# Mutations of a minibinder against a Knr4/Smi1-like protein

The target was a Knr4/Smi1-like domain-containing protein from Alphaproteobacteria.

Target sequence: MTEAMWEAYIGEDLPAPGDTDRARIERAVGARLPDDYWALVVAHQGQTLGSDPIAVPEQGEVDFGVLLLALSPATAGDDASYCVERCLENLQDYYPAGLLPFADDTGGNYWAFDFRRDSNQPEVVFIDHEIEGGEGVTPVASDFAGFQAKWAGMTA

Starting binder sequence: GEELSEDDPRYIDRKIRIVRFLKFDRARGREAVLRFLQQVTPNNLEIVLAYPGLEEEYRERARELIPEKRARRRARARARARAA

This is the structural model for those sequences.
């Protein structure tokens, strides 16, 4: 499995996100996005990944869904429900502050950055949409690079 | 889990995304759909059951999964309450 396992899913005709989009999202969450995440979303926003399932404590193995769009909802148009900021708006009143969704799973949940402990190196967490509050938030990796390593079958 | 009204933006957005994954996996075949059903939360499986024209095999699988997933989620909630 490699990065070549990314598949077109949504937003094929949408523009790639740029510096204005990054600044807007960083302002919305009050923190800097990881550079390795930003490179990925520029290349693969709206794509799904046919990787091995990712182990999540108590949840079991969970598929990666789609990398959310880093575009404004207005720019995304009919695909606005897949925008990072739209997903943030939908969850922000029900989960602790300092979480920013960057992908969903195939079950309607989220993979998110958790800036609460270190805004310069956010952890990655899993957010269960059916369990509100901190109890619905499960740590998965200490940073985005560690999260990507959980796609371990990608290079074998 | 929490039931949302059909007018709630969270429900509308989740429905859009779940239905799209269902269609994507139906195009890829039976194994893809069964794997998808295994991943879907019980509240979102209700959305899947409402999808028009869903093959009966998948309806039966979803109906089996919902109570199993809800029982597992209740057990986790009880364990968290004891640990708190």
């Amino acid at each position: 499995m490699t990065e070549a396992m990314w598949e077109a899913y949504i937003g094929e005709d949408l523009p790639a996100p740029g510096d204005t989009d990054r600044a807007r999202i960083e302002r919305a969450v009050g923190a800097r996005l990881p550079d390795d995440y930003w490179a990925l979303v520029v290349a693969h926003q709206g794509q799904t990944l046919g990787s091995d399932p990712i182990a999540v404590p108590e949840q079991g193995e969970v598929d990666f869904g789609v990398l959310l769009l880093a575009l404004s909802p207005a720019t995304a148009g009919d695909d606005a429900s897949y925008c990072v900021e739209r997903c943030l708006e939908n969850l922000q009143d029900y989960y602790p502050a300092g979480l920013l969704p960057f992908a969903d799973d195939t079950g309607g949940n989220y993979w998110a950055f958790d800036f609460r402990r270190d805004s310069n190196q956010p952890e990655v967490v899993f957010i269960d949409h059916e369990i509100e509050g901190g109890e619905g938030v499960t740590p998965v990796a200490s940073d985005f690079a560690g999260f990507q390593a959980k796609w371990a079958g990608m290079t074998a | 889990g929490e039931e949302l009204s059909e007018d709630d933006p969270r429900y509308i957005d989740r429905k859009i995304r779940i239905v799209r994954f269902l269609k994507f996996d139906r195009a890829r075949g039976r194994e893809a759909v069964l794997r998808f059903l295994q991943q879907v939360t019980p509240n979102n499986l209700e959305i899947v059951l409402a999808y028009p024209g869903l093959e009966e095999e998948y309806r039966e699988r979803a109906r089996e999964l919902i109570p199993e997933k809800r029982a597992r989620r209740r057990a986790r909630a009880r364990a968290r309450a004891r640990a708190a």

All structures and effects described here were computed rather than measured, and remain unverified predictions.

Design 1. The starting binder received Phe21→Tyr, Pro42→Gln and Asn44→Thr. Phe21, in helix 1, had rested against target Tyr9, Gly65, Val66 and Thr106. In helix 3, Pro42 had touched target Glu130, and Asn44 had hydrogen-bonded to His129 and the Gly107 backbone. The predictions pointed to a large loss in affinity. No reliable binding arrangement emerged, so the cause could not be traced to any one mutation.

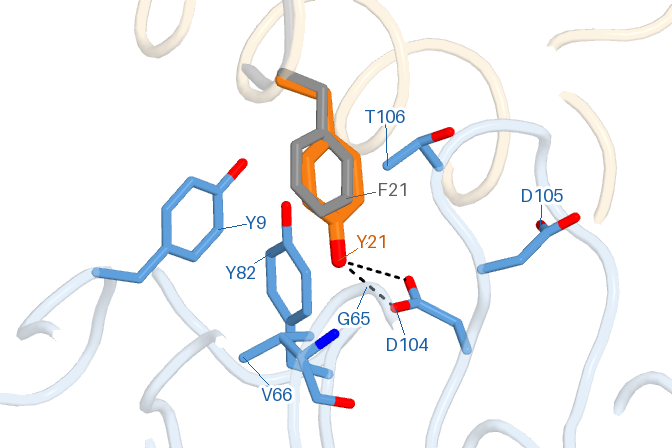
Binder Phe21→Tyr near target Tyr9, Gly65, Val66 and Thr106, with the old side chain gray, the new one orange and target residues blue. Each close-up shows one of several predicted models, with close polar atoms joined by dashes; only those that persist from model to model count as bonds in the text.

Design 2. Asn44→Ser alone shortened the starting binder's link to target Gly107 and His129. The computed call was that binding fell sharply. Ser44 kept the Gly107 bond but lost His129. Despite some new contacts elsewhere, binder Arg17 left target Tyr110 and the Phe21 backbone lost its bond to Tyr9, suggesting a disturbance that spread to helix 1.

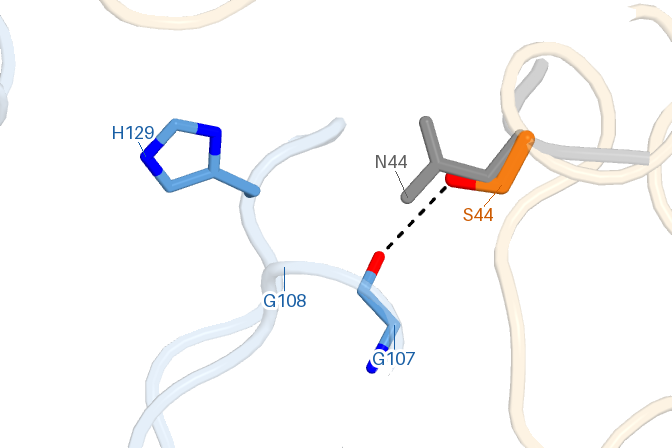
Binder Asn44→Ser beside target Gly107, Gly108 and His129.

Design 3. Pro9→Thr, Arg20→Trp and Arg35→His were combined in the starting binder. Pro9 had grazed target Asn90, Arg20 had contacted Tyr9 and Ile10, and Arg35, in helix 2, had formed a salt bridge with Asp63. With these mutations, the binder was predicted to be severely impaired. Its placement was uncertain, although removing positive charge opposite an acidic target was a plausible cause.

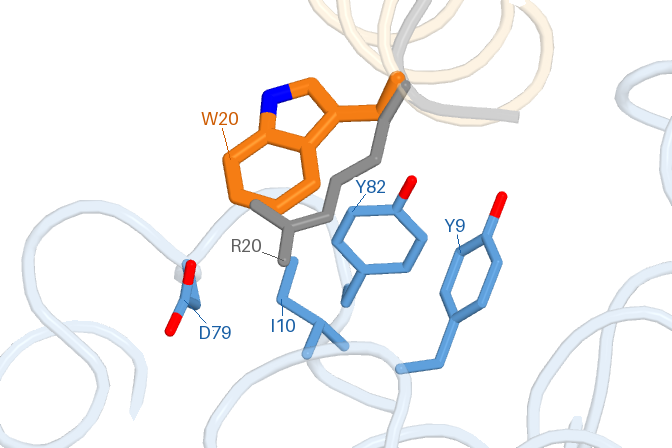
Binder Arg20→Trp near target Tyr9, Ile10, Asp79 and Tyr82.

Design 4. Arg14→Tyr, Arg17→Ala and Phe21→Leu altered successive turns of the starting binder's first helix. Arg14 had touched target His129, and Phe21 the patch around Tyr9. Arg17 had paired with Asp104, hydrogen-bonded to Tyr110 and the Ser81 backbone, and leaned on Tyr82. The likely result was a large drop in affinity, and no dependable complex was modelled. Alanine could supply none of the Arg17 side-chain bonds, but its contribution was not isolated.

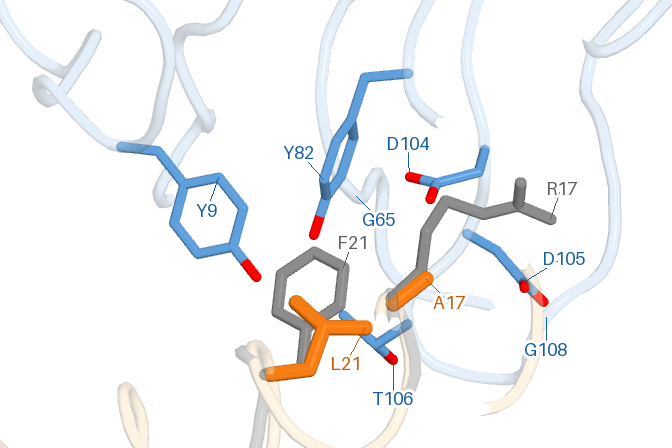
Binder Phe21→Leu and Arg17→Ala, laid onto the earlier design's pose, near target Tyr9, Tyr82, Asp104 and Thr106.

Design 5. The starting binder received Arg14→Thr, Arg73→Ser and Arg80→Lys. Arg14 had lain against target His129. In helix 4, Arg73 had formed salt bridges with target Asp128 and Glu130, while Arg80 had engaged Glu58 and the Glu135 backbone. Predicted binding was down steeply, again without a trustworthy placement. Weaker pairing with these acidic residues may have contributed.

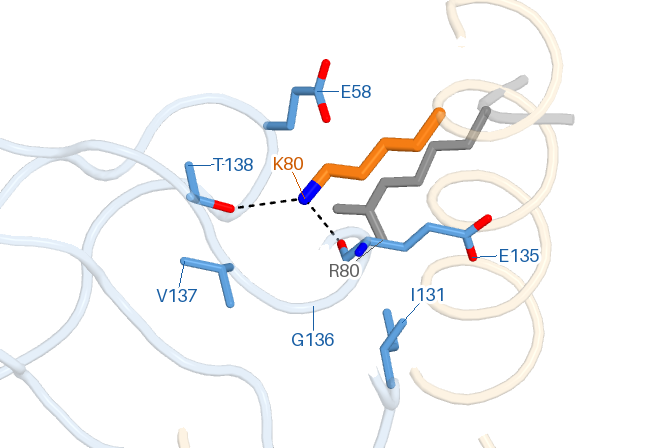
Binder Arg80→Lys near target Glu58, Ile131 and Glu135.

Design 6. Arg73→Tyr alone replaced the starting binder's charged partner for target Asp128 and Glu130. Carrying this mutation, the binder showed improved predicted binding and became the running best. Tyr73 hydrogen-bonded to Asp128 and lay against Asp128, Glu130 and Ile131, while binder Arg76 gained a salt bridge to Asp128. The ring probably added useful packing, with the neighbouring arginine taking over some charge pairing.

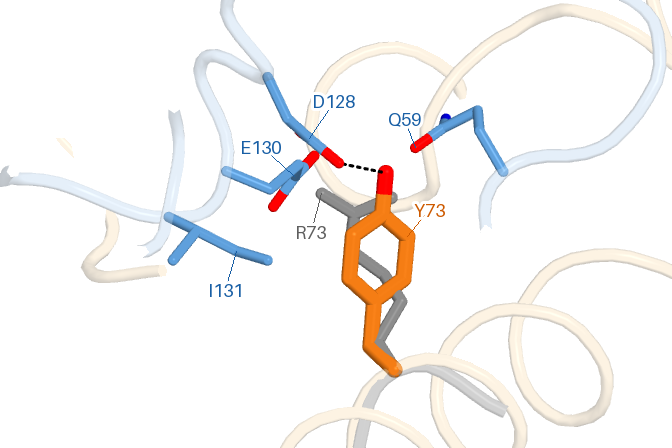
Binder Arg73→Tyr beside target Asp128, Glu130 and Ile131.

Design 7. Arg14→Lys, Asn43→Met and Arg80→Lys were added to design 6. Arg14 had touched target His129, Asn43 had bonded to Glu130 through both backbone and side chain, and Arg80 had held Glu58 and Glu135. The modelling indicated a large loss in affinity. Lys14 gained a hydrogen bond to His129, but Met43 lost the side-chain bond to Glu130, and Lys80 merely touched Glu135. Binder Arg10 also lost its salt bridge to Glu132. Preserving charge thus seemed insufficient to preserve the polar network.

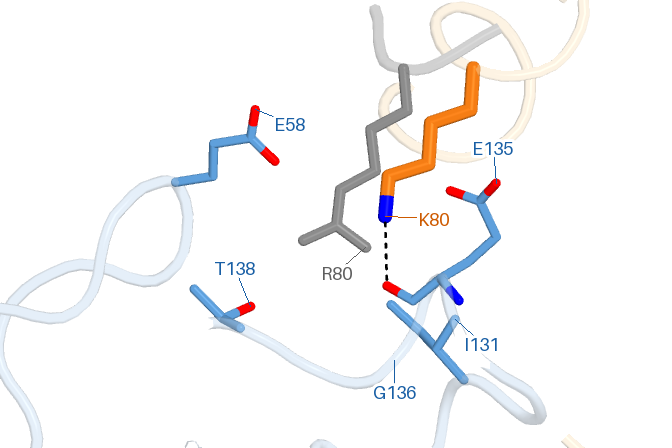
Binder Arg80→Lys near target Glu58, Glu135 and Thr138.

Design 8. Arg20→Val, Thr41→Asn and Asn44→Thr were made in design 6. Arg20 had contacted target Tyr9 and Ile10 and paired with Asp79. Thr41, in the loop before helix 3, had hydrogen-bonded to His129 and Glu130, and Asn44 to Gly107 and His129. The prediction was for much weaker binding. No convincing complex was obtained, possibly because two separate parts of the interface were disturbed together.

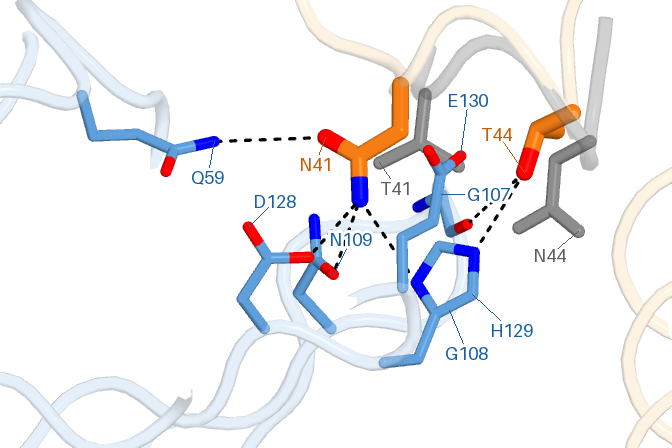
Binder Thr41→Asn and Asn44→Thr near target Gly107, His129 and Glu130.

Design 9. Phe21→Arg was introduced into design 6, replacing the ring that lay against target Tyr9, Gly65, Val66 and Thr106. So modified, the binder was predicted to bind better and became the running best. Arg21 gave up Gly65 and Val66 but retained the Tyr9 and Thr106 contacts and added a hydrogen bond to Thr48. Its long stem probably preserved enough packing, while its charged tip suited the polar, acidic surroundings.

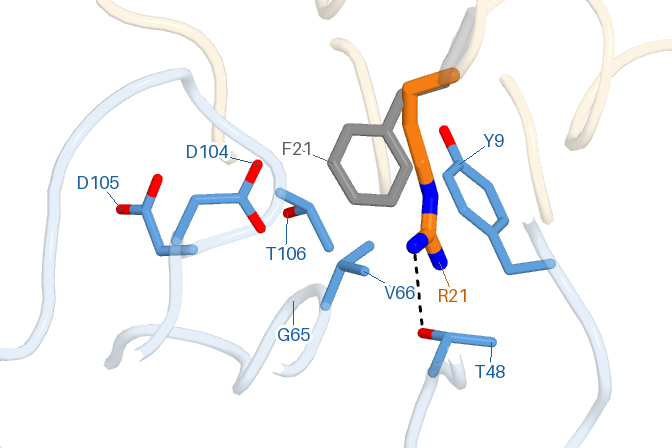
Binder Phe21→Arg among target Tyr9, Thr48, Asp104 and Thr106.

Design 10. Arg28→His, Thr41→Lys and Tyr73→Arg were applied to design 9. Arg28 had paired with target Glu7, Thr41 had bonded to His129 and Glu130, and Tyr73 had covered Asp128, Glu130 and Ile131. The expected effect was a loss in affinity. His28 held Glu7 by a hydrogen bond only. Lys41 switched its polar bonds to Gln59 and Asp128, Arg73 paired with Glu130, and binder Asn43 lost its side-chain hold on Glu130. The new salt bridges apparently did not compensate for the displaced bonds.

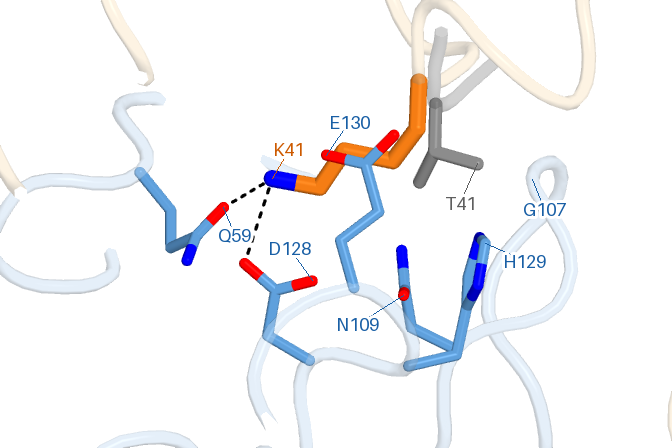
Binder Thr41→Lys near target Gln59, Asp128, His129 and Glu130.

Design 11. Leu4→Pro, Val40→Ala and Asn44→Ser were made in design 9. Of the two loop residues, Leu4 had made no lasting target contact and Val40 had only brushed target Gly107. Asn44 had bonded to Gly107 and His129. Computed binding was up, and this design became the running best. Pro4 and Ala40 added no contacts, and Ser44 kept only Gly107. Elsewhere, the backbone of binder Gly1 bonded to target Glu130 and Arg21 gained a bond to Tyr9, while Arg10 and Arg14 lost hydrogen bonds to Tyr94 and His129, respectively. Proline may have helped position the amino terminus, but no mutation could be credited alone. Given design 2, the effect of Ser44 appeared to depend on the surrounding sequence.

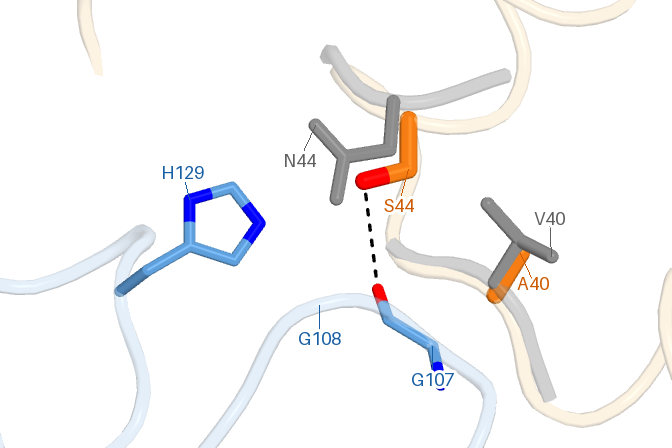
Binder Asn44→Ser and Val40→Ala beside target Gly107, Gly108 and His129.

Design 12. Asp13→Asn neutralized a helix 1 residue of design 11 that had touched target Ser81, paired with Arg86 and hydrogen-bonded to Asn90. With this mutation, predicted binding was essentially unchanged, and design 11 was retained. Asn13 bonded instead to Tyr110 and the Ser81 backbone, which binder Arg17 released. The exchanged interactions probably offset one another.

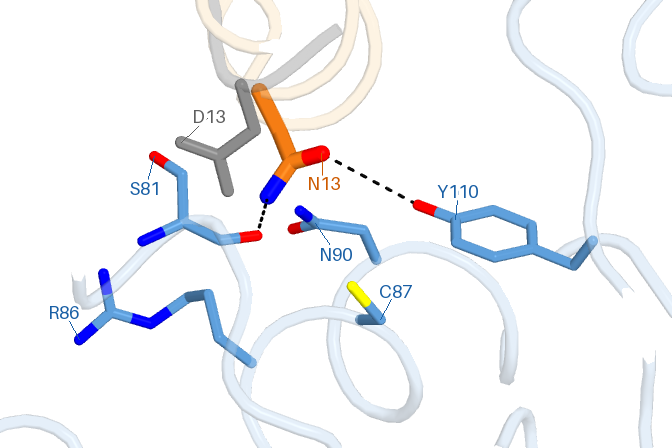
Binder Asp13→Asn near target Ser81, Arg86, Asn90 and Tyr110.

Design 13. Tyr73→Arg restored the original residue in design 11, removing the ring from target Asp128, Glu130 and Ile131. The predictions suggested no real difference in affinity, and tyrosine was kept. Arg73 regained its salt bridges to Asp128 and Glu130, while binder Arg76 lost its own to Glu58 and Asp128. The two arginines may have competed for this acidic patch, but the contacts did not explain why the advantage of tyrosine in design 6 was absent here.

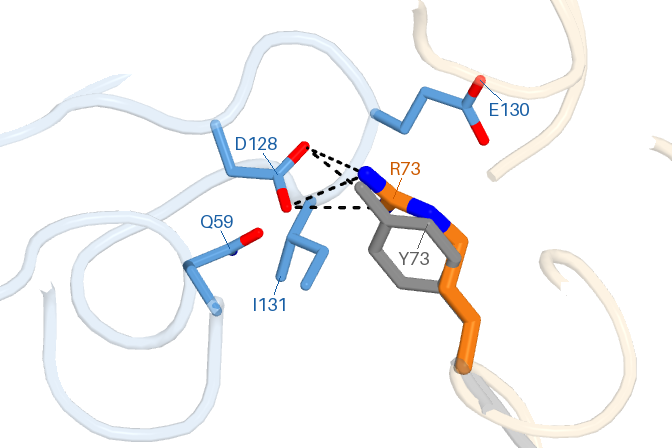
Binder Tyr73→Arg beside target Asp128, Glu130 and Ile131.

Design 14. Arg76→Asn was made in helix 4 of design 11. Arg76 had formed salt bridges with target Glu58 and Asp128, bonded to Gln59 and touched Ile131. Modelled binding was flat, and the mutation was not kept. Asn76 only touched Glu58, and binder Arg80 lost its bond to the Glu135 backbone. The lost salt bridges may have been worth little, as is common where charges are exposed to water.

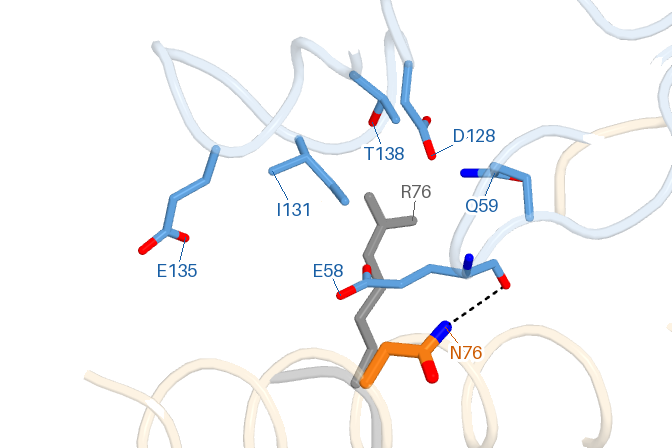
Binder Arg76→Asn near target Glu58, Gln59, Asp128 and Ile131.

Design 15. Arg14→Leu, Arg20→Ile and Arg80→His were combined in design 11. Arg14 had touched target Gly108 and His129, Arg20 had engaged Tyr9, Ile10 and Asp79, and Arg80 had held Glu58 and Glu135. Relative to the running best, this binder was predicted to be impaired. Leu14 preserved the packing, but Ile20 only rested against Tyr9 and Tyr82, and His80 replaced the Glu58 salt bridge with a hydrogen bond. Binder Gly1 also released Glu130. Lost charge pairing and backbone bonds probably outweighed the new packing.

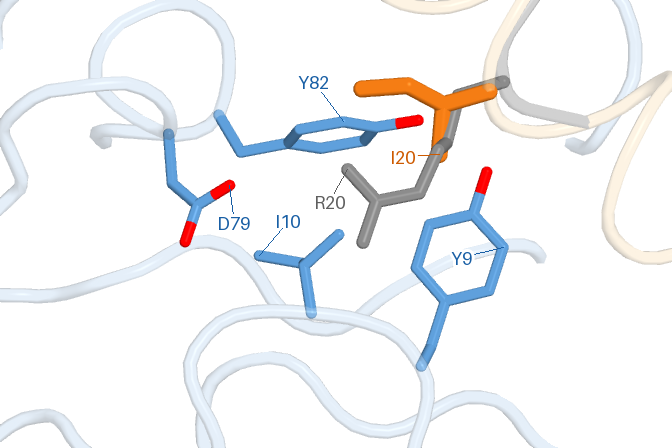
Binder Arg20→Ile near target Tyr9, Ile10, Asp79 and Tyr82.

Design 16. Arg10→Gln altered a helix 1 residue of design 11 that had lain against target Asn90 and Tyr94 and paired with Glu132. Affinity was predicted to be about the same, and arginine was retained. Gln10 kept only the Tyr94 contact, while binder Asp8 gained a hydrogen bond to that tyrosine. The Glu132 salt bridge therefore seemed dispensable.

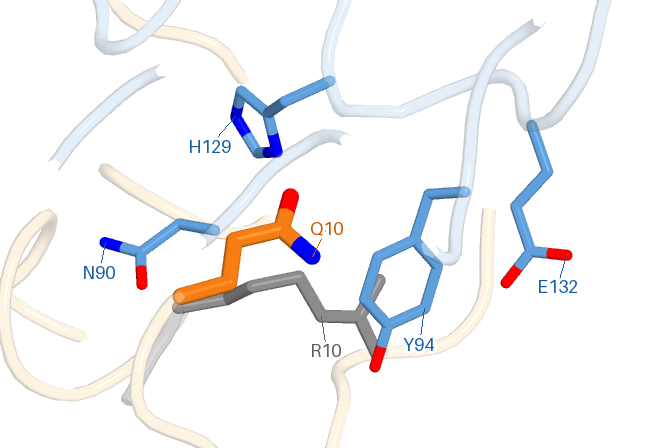
Binder Arg10→Gln near target Asn90, Tyr94 and Glu132.

Design 11 was the best overall, carrying Leu4→Pro, Phe21→Arg, Val40→Ala, Asn44→Ser and Arg73→Tyr. Its interface was modelled with confidence, and its predicted binding was much stronger than that of the starting binder.

Final binder sequence: GEEPSEDDPRYIDRKIRIVRRLKFDRARGREAVLRFLQQATPNSLEIVLAYPGLEEEYRERARELIPEKRARYRARARARARAA

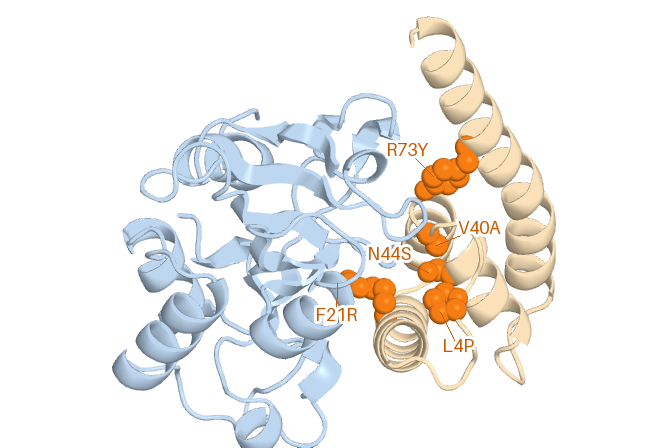
The whole final complex, with the target pale blue, the binder pale orange and side chains that differ from the start shown as orange spheres.

The predictions favored an arginine-rich binder that combined charge pairing with hydrogen bonds and packing. Helix 1 carried much of the interface, with Arg17 reaching target Asp104 and Tyr110, Arg20 reaching Tyr9 and Asp79, and Phe24 resting against Tyr9 and Thr48. At binder position 21, a long side chain with a polar tip was preferred to phenylalanine. Arg28, Arg35 and Arg80 met target Glu7, Asp63 and Glu58, respectively.

The target's Gly107 and His129–Glu130 loops were suited by compact hydrogen-bonding residues, namely binder Thr41, Asn43 and, depending on context, serine or asparagine at 44. Position 73 accepted tyrosine or arginine, with tyrosine ahead in the starting sequence only. Binder positions 10, 13 and 76 each tolerated a neutral amide.

The predictions argued against removing several arginines at once, and against combinations that replaced Arg17, Arg20, Arg80, Thr41 or Asn43 or placed threonine at 44. None of those substitutions was examined alone, so their individual costs remained uncertain.